Q: What surface of the target does this nanobody cover?

A: The target is the lysozyme inhibitor LprI-like N-terminal domain-containing protein from Algibacter mikhailovii, possibly just one domain of it. The modelled site spans helices and adjoining loops, mixing nonpolar and charged side chains. All structures and outcomes here come from computation, not from measurement.

Q: Here are the sequences, numbered sequentially along each chain rather than by an antibody scheme.

Target: MCNSENLSMKLTFGLFFLLILNINSQNLSHELEIIEKENQECLDKGKFMFNCSVKYYQENDSLLNIVYNKIERNLNSEEKLKIRESQIEWLELRDKEFKKINSENTGFGNGLDDKMFKYQKKAEFVSERIKYLINEFLKALGE

Starting nanobody: QVQLQESGGGLVQPGGSLRLSCAASGTTFRFSAMGWYRQAPGKERELVASIFTPSYIKYAESVEGRFTISRDNVKNTLYLQMNSLKPEDTAMYYCRDMFYNSWGQGTQVTVSS

In silico complex, binder last:
Amino acid sequence: MCNSENLSMKLTFGLFFLLILNINSQNLSHELEIIEKENQECLDKGKFMFNCSVKYYQENDSLLNIVYNKIERNLNSEEKLKIRESQIEWLELRDKEFKKINSENTGFGNGLDDKMFKYQKKAEFVSERIKYLINEFLKALGE
Amino acid sequence: QVQLQESGGGLVQPGGSLRLSCAASGTTFRFSAMGWYRQAPGKERELVASIFTPSYIKYAESVEGRFTISRDNVKNTLYLQMNSLKPEDTAMYYCRDMFYNSWGQGTQVTVSS
Repeated sequence: MCNSENLSMKLTFGLFFLLILNINSQNLSHELEIIEKENQECLDKGKFMFNCSVKYYQENDSLLNIVYNKIERNLNSEEKLKIRESQIEWLELRDKEFKKINSENTGFGNGLDDKMFKYQKKAEFVSERIKYLINEFLKALGE
Repeated sequence: QVQLQESGGGLVQPGGSLRLSCAASGTTFRFSAMGWYRQAPGKERELVASIFTPSYIKYAESVEGRFTISRDNVKNTLYLQMNSLKPEDTAMYYCRDMFYNSWGQGTQVTVSS
């Protein structure tokens, strides 16, 4: 009586655990898609566009930290060292890129439009790193 | 590097129309602000039109109402529909990716009777 029910529960927990892992990877990509879609919808309204760009940057920055931490936790010691070194190098590239963006003449004046475009460019730079890290996470799981 | 290639220029009579296209390579097109610029002989290059989103489009006063900028983010293509062309619109027209400061080679538009 209990053996058949216990086997079914173990198989269900095993399938549930595999679904959670797959959902977590798909959820990371989905979260980025939501952030991109919400930014586009915000900008398309044409009101408070600077605030759209600040939020877009902040959400990308937060998601980068979430994605990095989830990937690192699931890597072996050698892979952890490699991803940590990659992240440190990327943070140095980010600092250089942000200084470059801050100093650029955007051609859109020196007011909120200029600041908005600089936030959009910074958010896109962070977003490209998120996409790279998600690809490495998929490689660790199945490639 | 983003690569940009303009097309659609040519010779047209005053009052005529042309549609310029700019094909972009790479994956950054849909996230960038794009612009059309023009340079007539002996003059500085000037912004004609720029587009970021459907709600963020700007035109030079000299072309407003006659020119329409648009983009197709699936095809990675920027367009400029030029109607009611005047001799003063004669110039080399350049596509620009304004976020990454990349330029195309240009396409000549000549408006002459």

What do F52Q and T53S in CDR2 do together with F99L in CDR3?

A: Computed binding goes down. Two aromatic rings are lost, but neither this candidate nor the start has a reliable placement on the target, so contacts cannot explain the result.

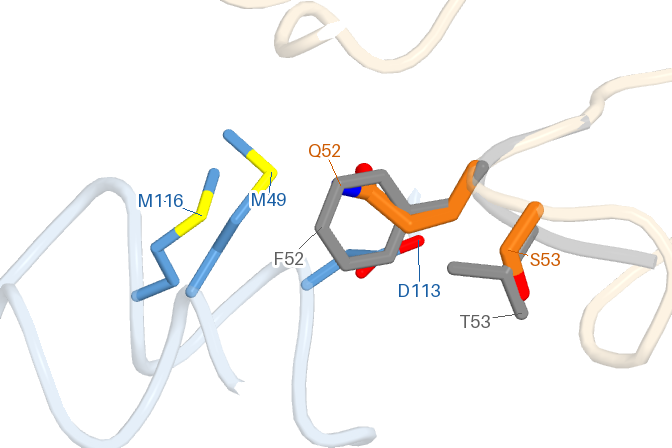
F52Q and T53S near target Met49, Asp113 and Met116, with the old binder overlaid on the new pose, old side chains gray, new ones orange and target residues blue. Only one of the repeated predictions is pictured each time, with dashes for its possible hydrogen bonds; some don't hold up in repeat predictions, and the text doesn't count them.

Q: What about S55G alone, in CDR2?

A: The swap is computed to be unfavorable. Glycine removes a hydroxyl and loosens the backbone, though the pose is too uncertain to show a cause.

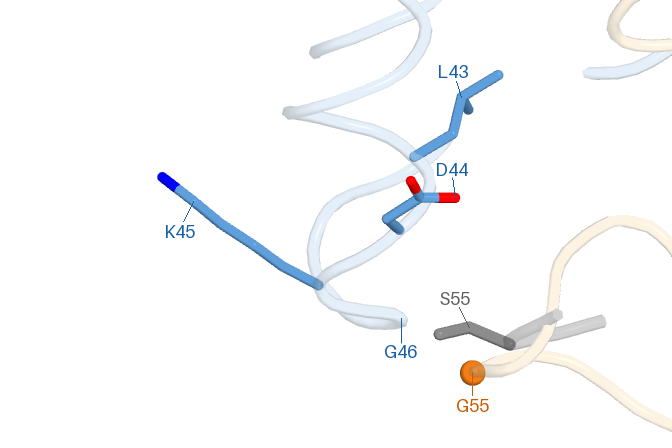
S55G beside target Leu43, Asp44, Lys45 and Gly46.

Q: And S50Q, also in CDR2?

A: This candidate is predicted to bind more weakly than the start. The longer polar side chain has no partner that can be trusted.

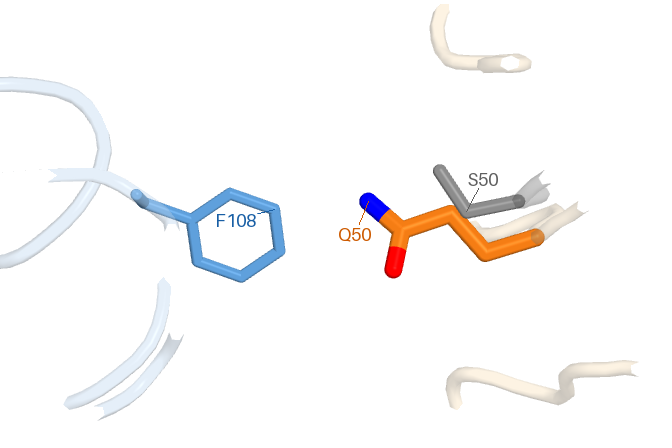
S50Q with target Phe108.

Q: How do F52D, Y56H and F99H fare?

A: A weaker binder is expected. Three large aromatics in CDR2 and CDR3 become smaller and more polar, and the placement stays unresolved.

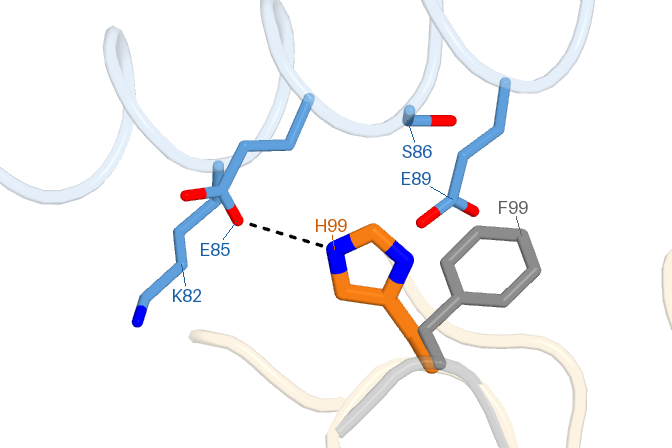
F99H near target Lys82, Glu85 and Glu89, with the old binder overlaid on the new pose.

Q: What if A33P in CDR1 comes with F52I and S55R?

A: Computed binding falls. Proline restricts the backbone, isoleucine replaces a ring and arginine adds charge, but their effects cannot be separated.

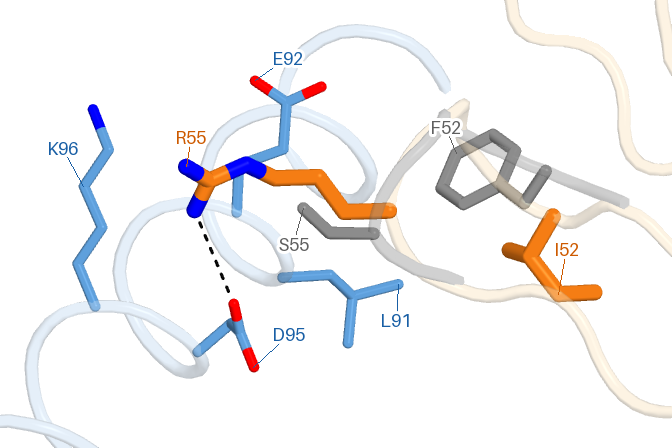
F52I and S55R near target Leu91, Glu92 and Asp95, with the old binder overlaid on the new pose.

Q: What about A33V, F52Y and F99A?

A: The set is computed to be unfavorable. It adds bulk to CDR1 and a hydroxyl to CDR2 while taking a ring from CDR3, and no dependable pose emerges.

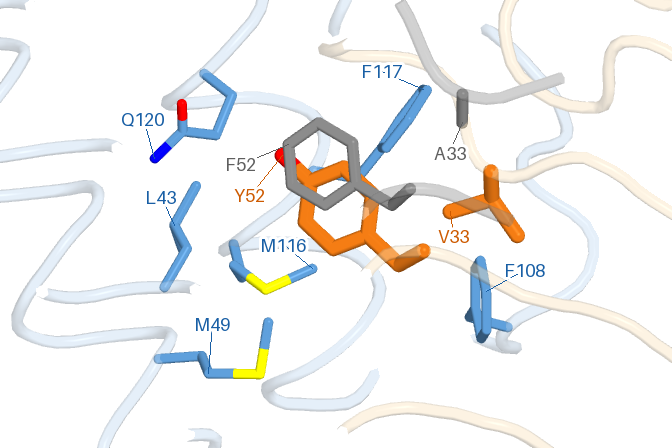
F52Y and A33V with target Leu43, Met49, Phe108 and Phe117.

Q: And F31P, F52L, F99Y and Y100F?

A: Weaker binding is predicted. All three loops change, with CDR1 and CDR2 each losing a ring, and the docking remains uncertain.

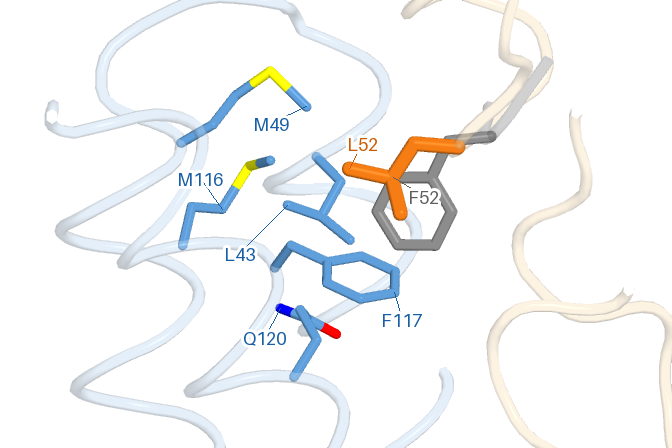
F52L with target Leu43, Met49, Met116 and Phe117.

Q: What comes of F52N, S55F, K58N and Y100N?

A: This candidate is expected to be a weaker binder. Asparagines replace two aromatics and a lysine, and position 55 gains a ring, with no credible contacts to interpret.

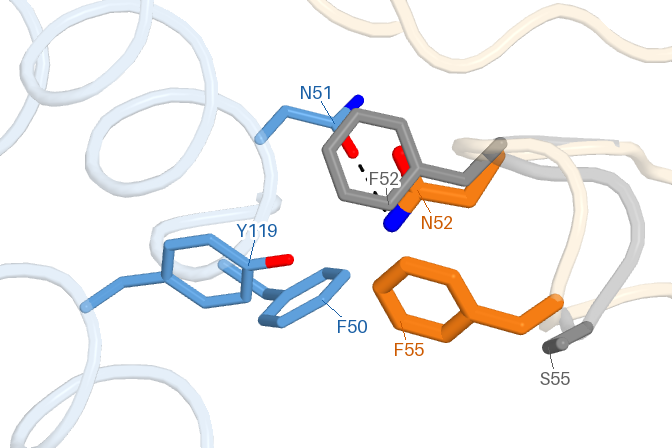
F52N and S55F near target Phe50, Asn51 and Tyr119, with the old binder overlaid on the new pose.

Q: What does S55R do by itself?

A: Computed binding drops. Both arginine and glycine thus trail serine in the starting design, for reasons the uncertain structures leave open.

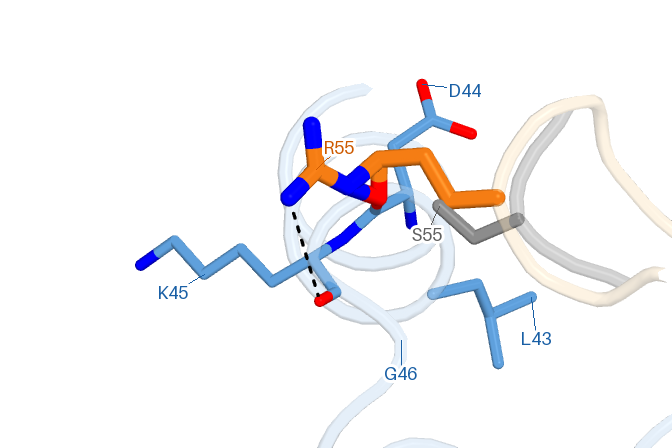
S55R beside target Leu43, Asp44, Lys45 and Gly46.

Q: How about T53R, S55Y and Y56N, all in CDR2?

A: They are computed to be unfavorable, so the start remains the running best. Adding a charge and shifting the tyrosine along the loop yields no settled placement.

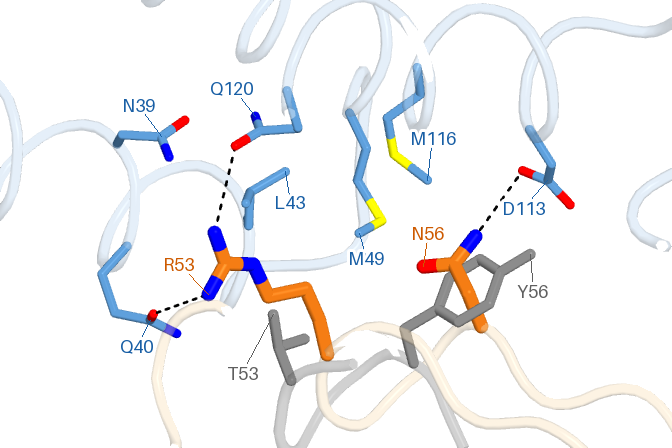
Y56N and T53R with target Gln40, Leu43, Met49 and Asp113.

Q: What happens with S32N in CDR1 plus M98F and F99W in CDR3?

A: Computed binding goes up sharply, and this candidate becomes the running best. There is now a credible pose. Binder Phe98 rests against target Phe108 and Phe117. Binder Trp99 lies across target Phe117, Gln120, Lys121 and Glu124, with a backbone hydrogen bond to Lys121.

Broad rings can cover both aromatic neighbors and the carbon stems of polar side chains, which plausibly anchors CDR3. Binder Asn32 makes no lasting target contact, but no swap is isolated, so the credit belongs to the set.

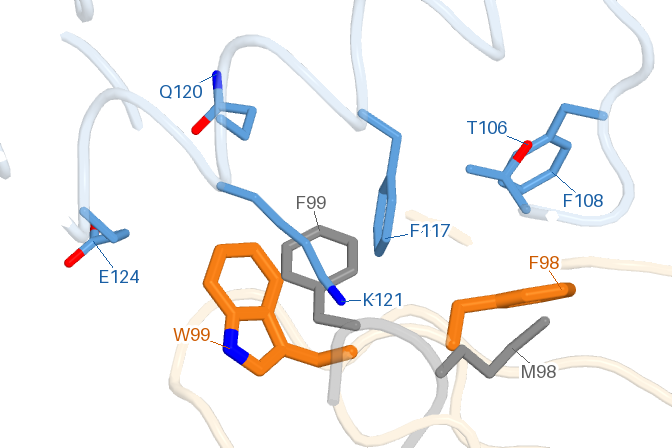
F99W and M98F with target Phe108, Phe117, Gln120, Lys121 and Glu124.

Q: With those carried forward, what does F52M do?

A: The candidate is predicted to bind more tightly, and the swap is kept. Binder Phe52 contacts target Leu43, Met49 and Phe117, whereas Met52 retains Met49 and reaches Phe108 and Asp113 instead. A flexible nonpolar chain may fit this patch better than a rigid ring. The earlier replacements here come bundled with other swaps and lack reliable poses, so they offer little comparison.

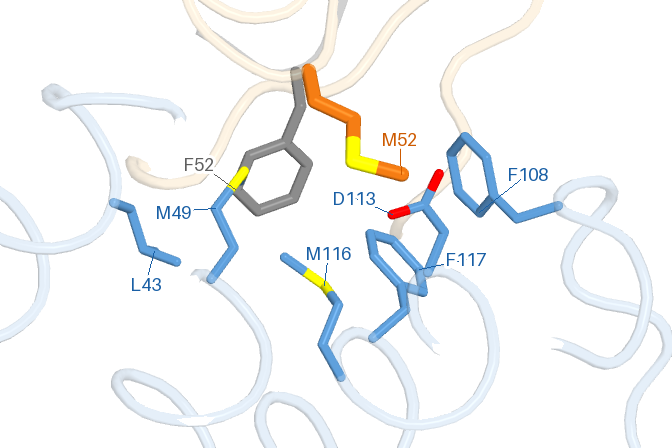
F52M with target Leu43, Met49, Phe108, Asp113 and Phe117.

Q: What about adding R30K and F31M in CDR1, with S50Q and S55G?

A: A stronger binder is expected, and all four swaps join the running best. Binder Arg30 forms salt bridges with target Glu36 and Glu124 and a hydrogen bond to target Tyr56. Of these, Lys30 keeps only the Glu124 bridge, and it sits near the like charge of target Lys131. Binder Met31 keeps the contacts of Phe31 with target Leu43, Met116, Phe117 and Gln120, but drops Met49.

In CDR2, Gln50 reaches target Phe108, where Ser50 has no steady partner. Gly55 gives up the hydrogen bond from Ser55 to the backbone of target Asp44 and only grazes that stretch. Meanwhile binder Thr53 gains a hydrogen bond to the backbone of target Leu43, and binder Phe29 loses touch with target Glu124.

S50Q and S55G are each computed to be unfavorable in the starting design. Their effects may depend on an anchored pose, or the CDR1 swaps may outweigh them.

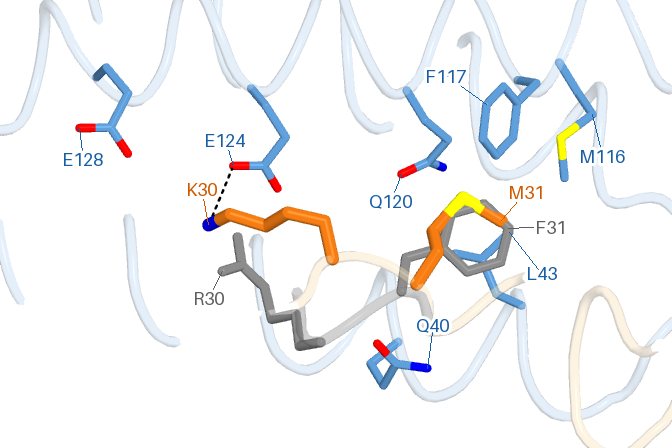
F31M and R30K with target Leu43, Met116, Phe117, Gln120 and Glu124.

Q: How do M52I, T53W, F98W and W99Q fare?

A: Computed binding goes down steeply, and the running best stands. No reliable pose survives. The swaps replace both CDR3 residues that meet target Phe117, the threonine bonded to target Leu43, and the methionine that by now also touches target Met116. Losing the Trp99 ring or crowding the interface with new tryptophans could each contribute.

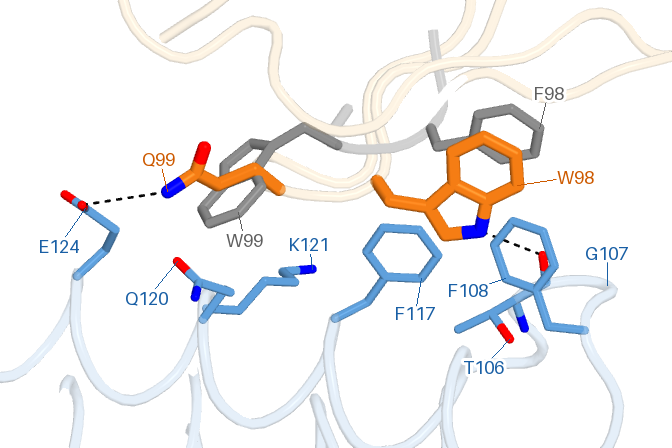
F98W and W99Q with target Phe108, Phe117, Lys121 and Glu124.

Q: And A33S, T53S, G55V and W99I?

A: This candidate is predicted to bind far more weakly and is set aside. Its placement is again uncertain. Binder Ala33 and Gly55 only brush the target beforehand, while Thr53 and Trp99 supply both packing and hydrogen bonds. This candidate and the previous one both replace that pair, which suggests it matters without singling out either residue.

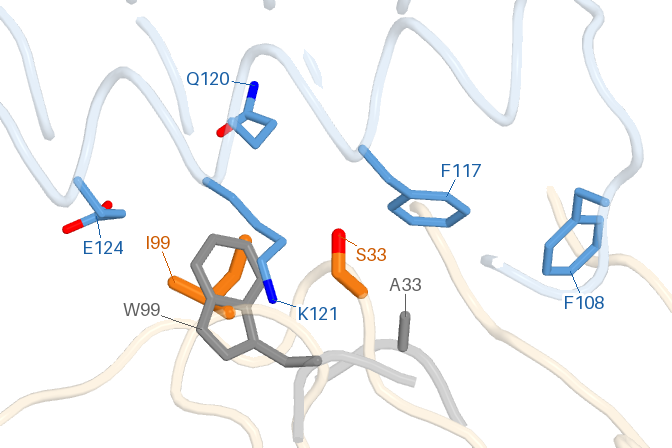
W99I and A33S with target Phe108, Phe117, Gln120 and Lys121.

Q: What do M31F, G55R and F98M do?

A: They are computed to be strongly unfavorable, leaving the running best unchanged. Where binder Phe98 sits against target Phe108 and Phe117, Met98 only skims Thr106, Phe117 and Lys121. Binder Phe31 regains target Met49 but loses Gln120, and binder Arg55 leans on target Lys45, another positive side chain.

The salt bridge from binder Lys30 and the hydrogen bond from Thr53 both disappear. Lys30 does escape target Lys131, and binder Phe29 and Ala33 gain packing with target Glu124 and Phe117 respectively, but this apparently fails to compensate. Poorer aromatic packing at position 98 is a plausible cause, though not an isolated one.

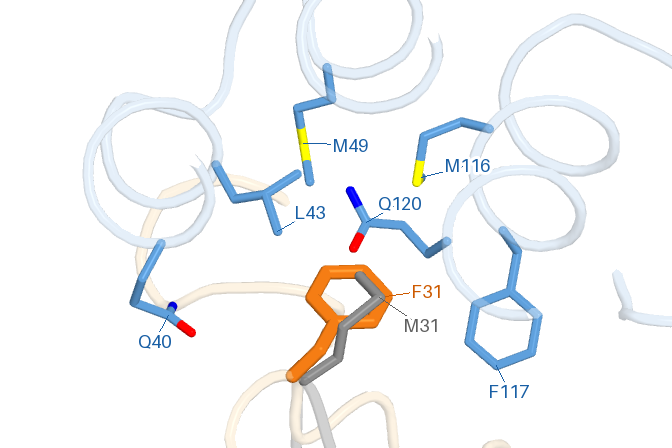
M31F with target Leu43, Met49, Met116, Phe117 and Gln120.

Q: Which design is best overall?

A: It is the one carrying R30K, F31M, S32N, S50Q, F52M, S55G, M98F and F99W. It is predicted to bind far more tightly than the start, with moderate confidence in the modelled interface.

Final nanobody: QVQLQESGGGLVQPGGSLRLSCAASGTTFKMNAMGWYRQAPGKERELVAQIMTPGYIKYAESVEGRFTISRDNVKNTLYLQMNSLKPEDTAMYYCRDFWYNSWGQGTQVTVSS

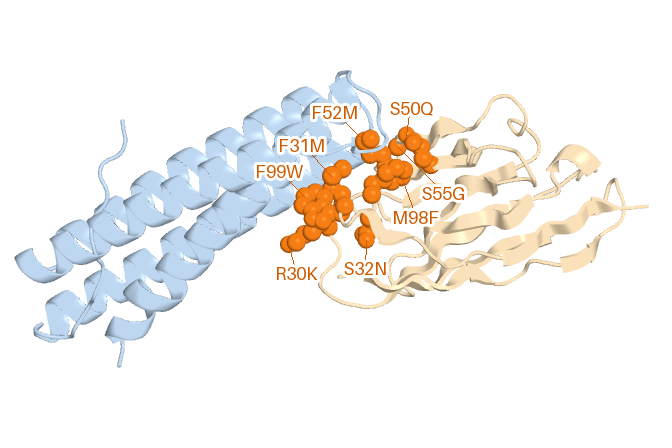
The whole final complex, with the target pale blue, the binder pale orange and side chains that differ from the start as orange spheres.

Q: What does this target want from a binder?

A: The predictions favor large aromatics in CDR3, with Phe98 against target Phe108 and Phe117, and Trp99 along the target helix from Phe117 to Glu124. They also favor flexible nonpolar chains at binder positions 31 and 52, covering the patch around target Leu43, Met49 and Met116. Only Met52 is supported by a swap made alone.

Around that core, binder Lys30 pairs with target Glu124 and binder Gln50 meets target Phe108. Binder Thr53 and Tyr56 make hydrogen bonds to the target's Leu43 backbone and Asp113 respectively. The predictions argue against combinations that remove the ring at binder position 98 or 99 and disturb these polar contacts.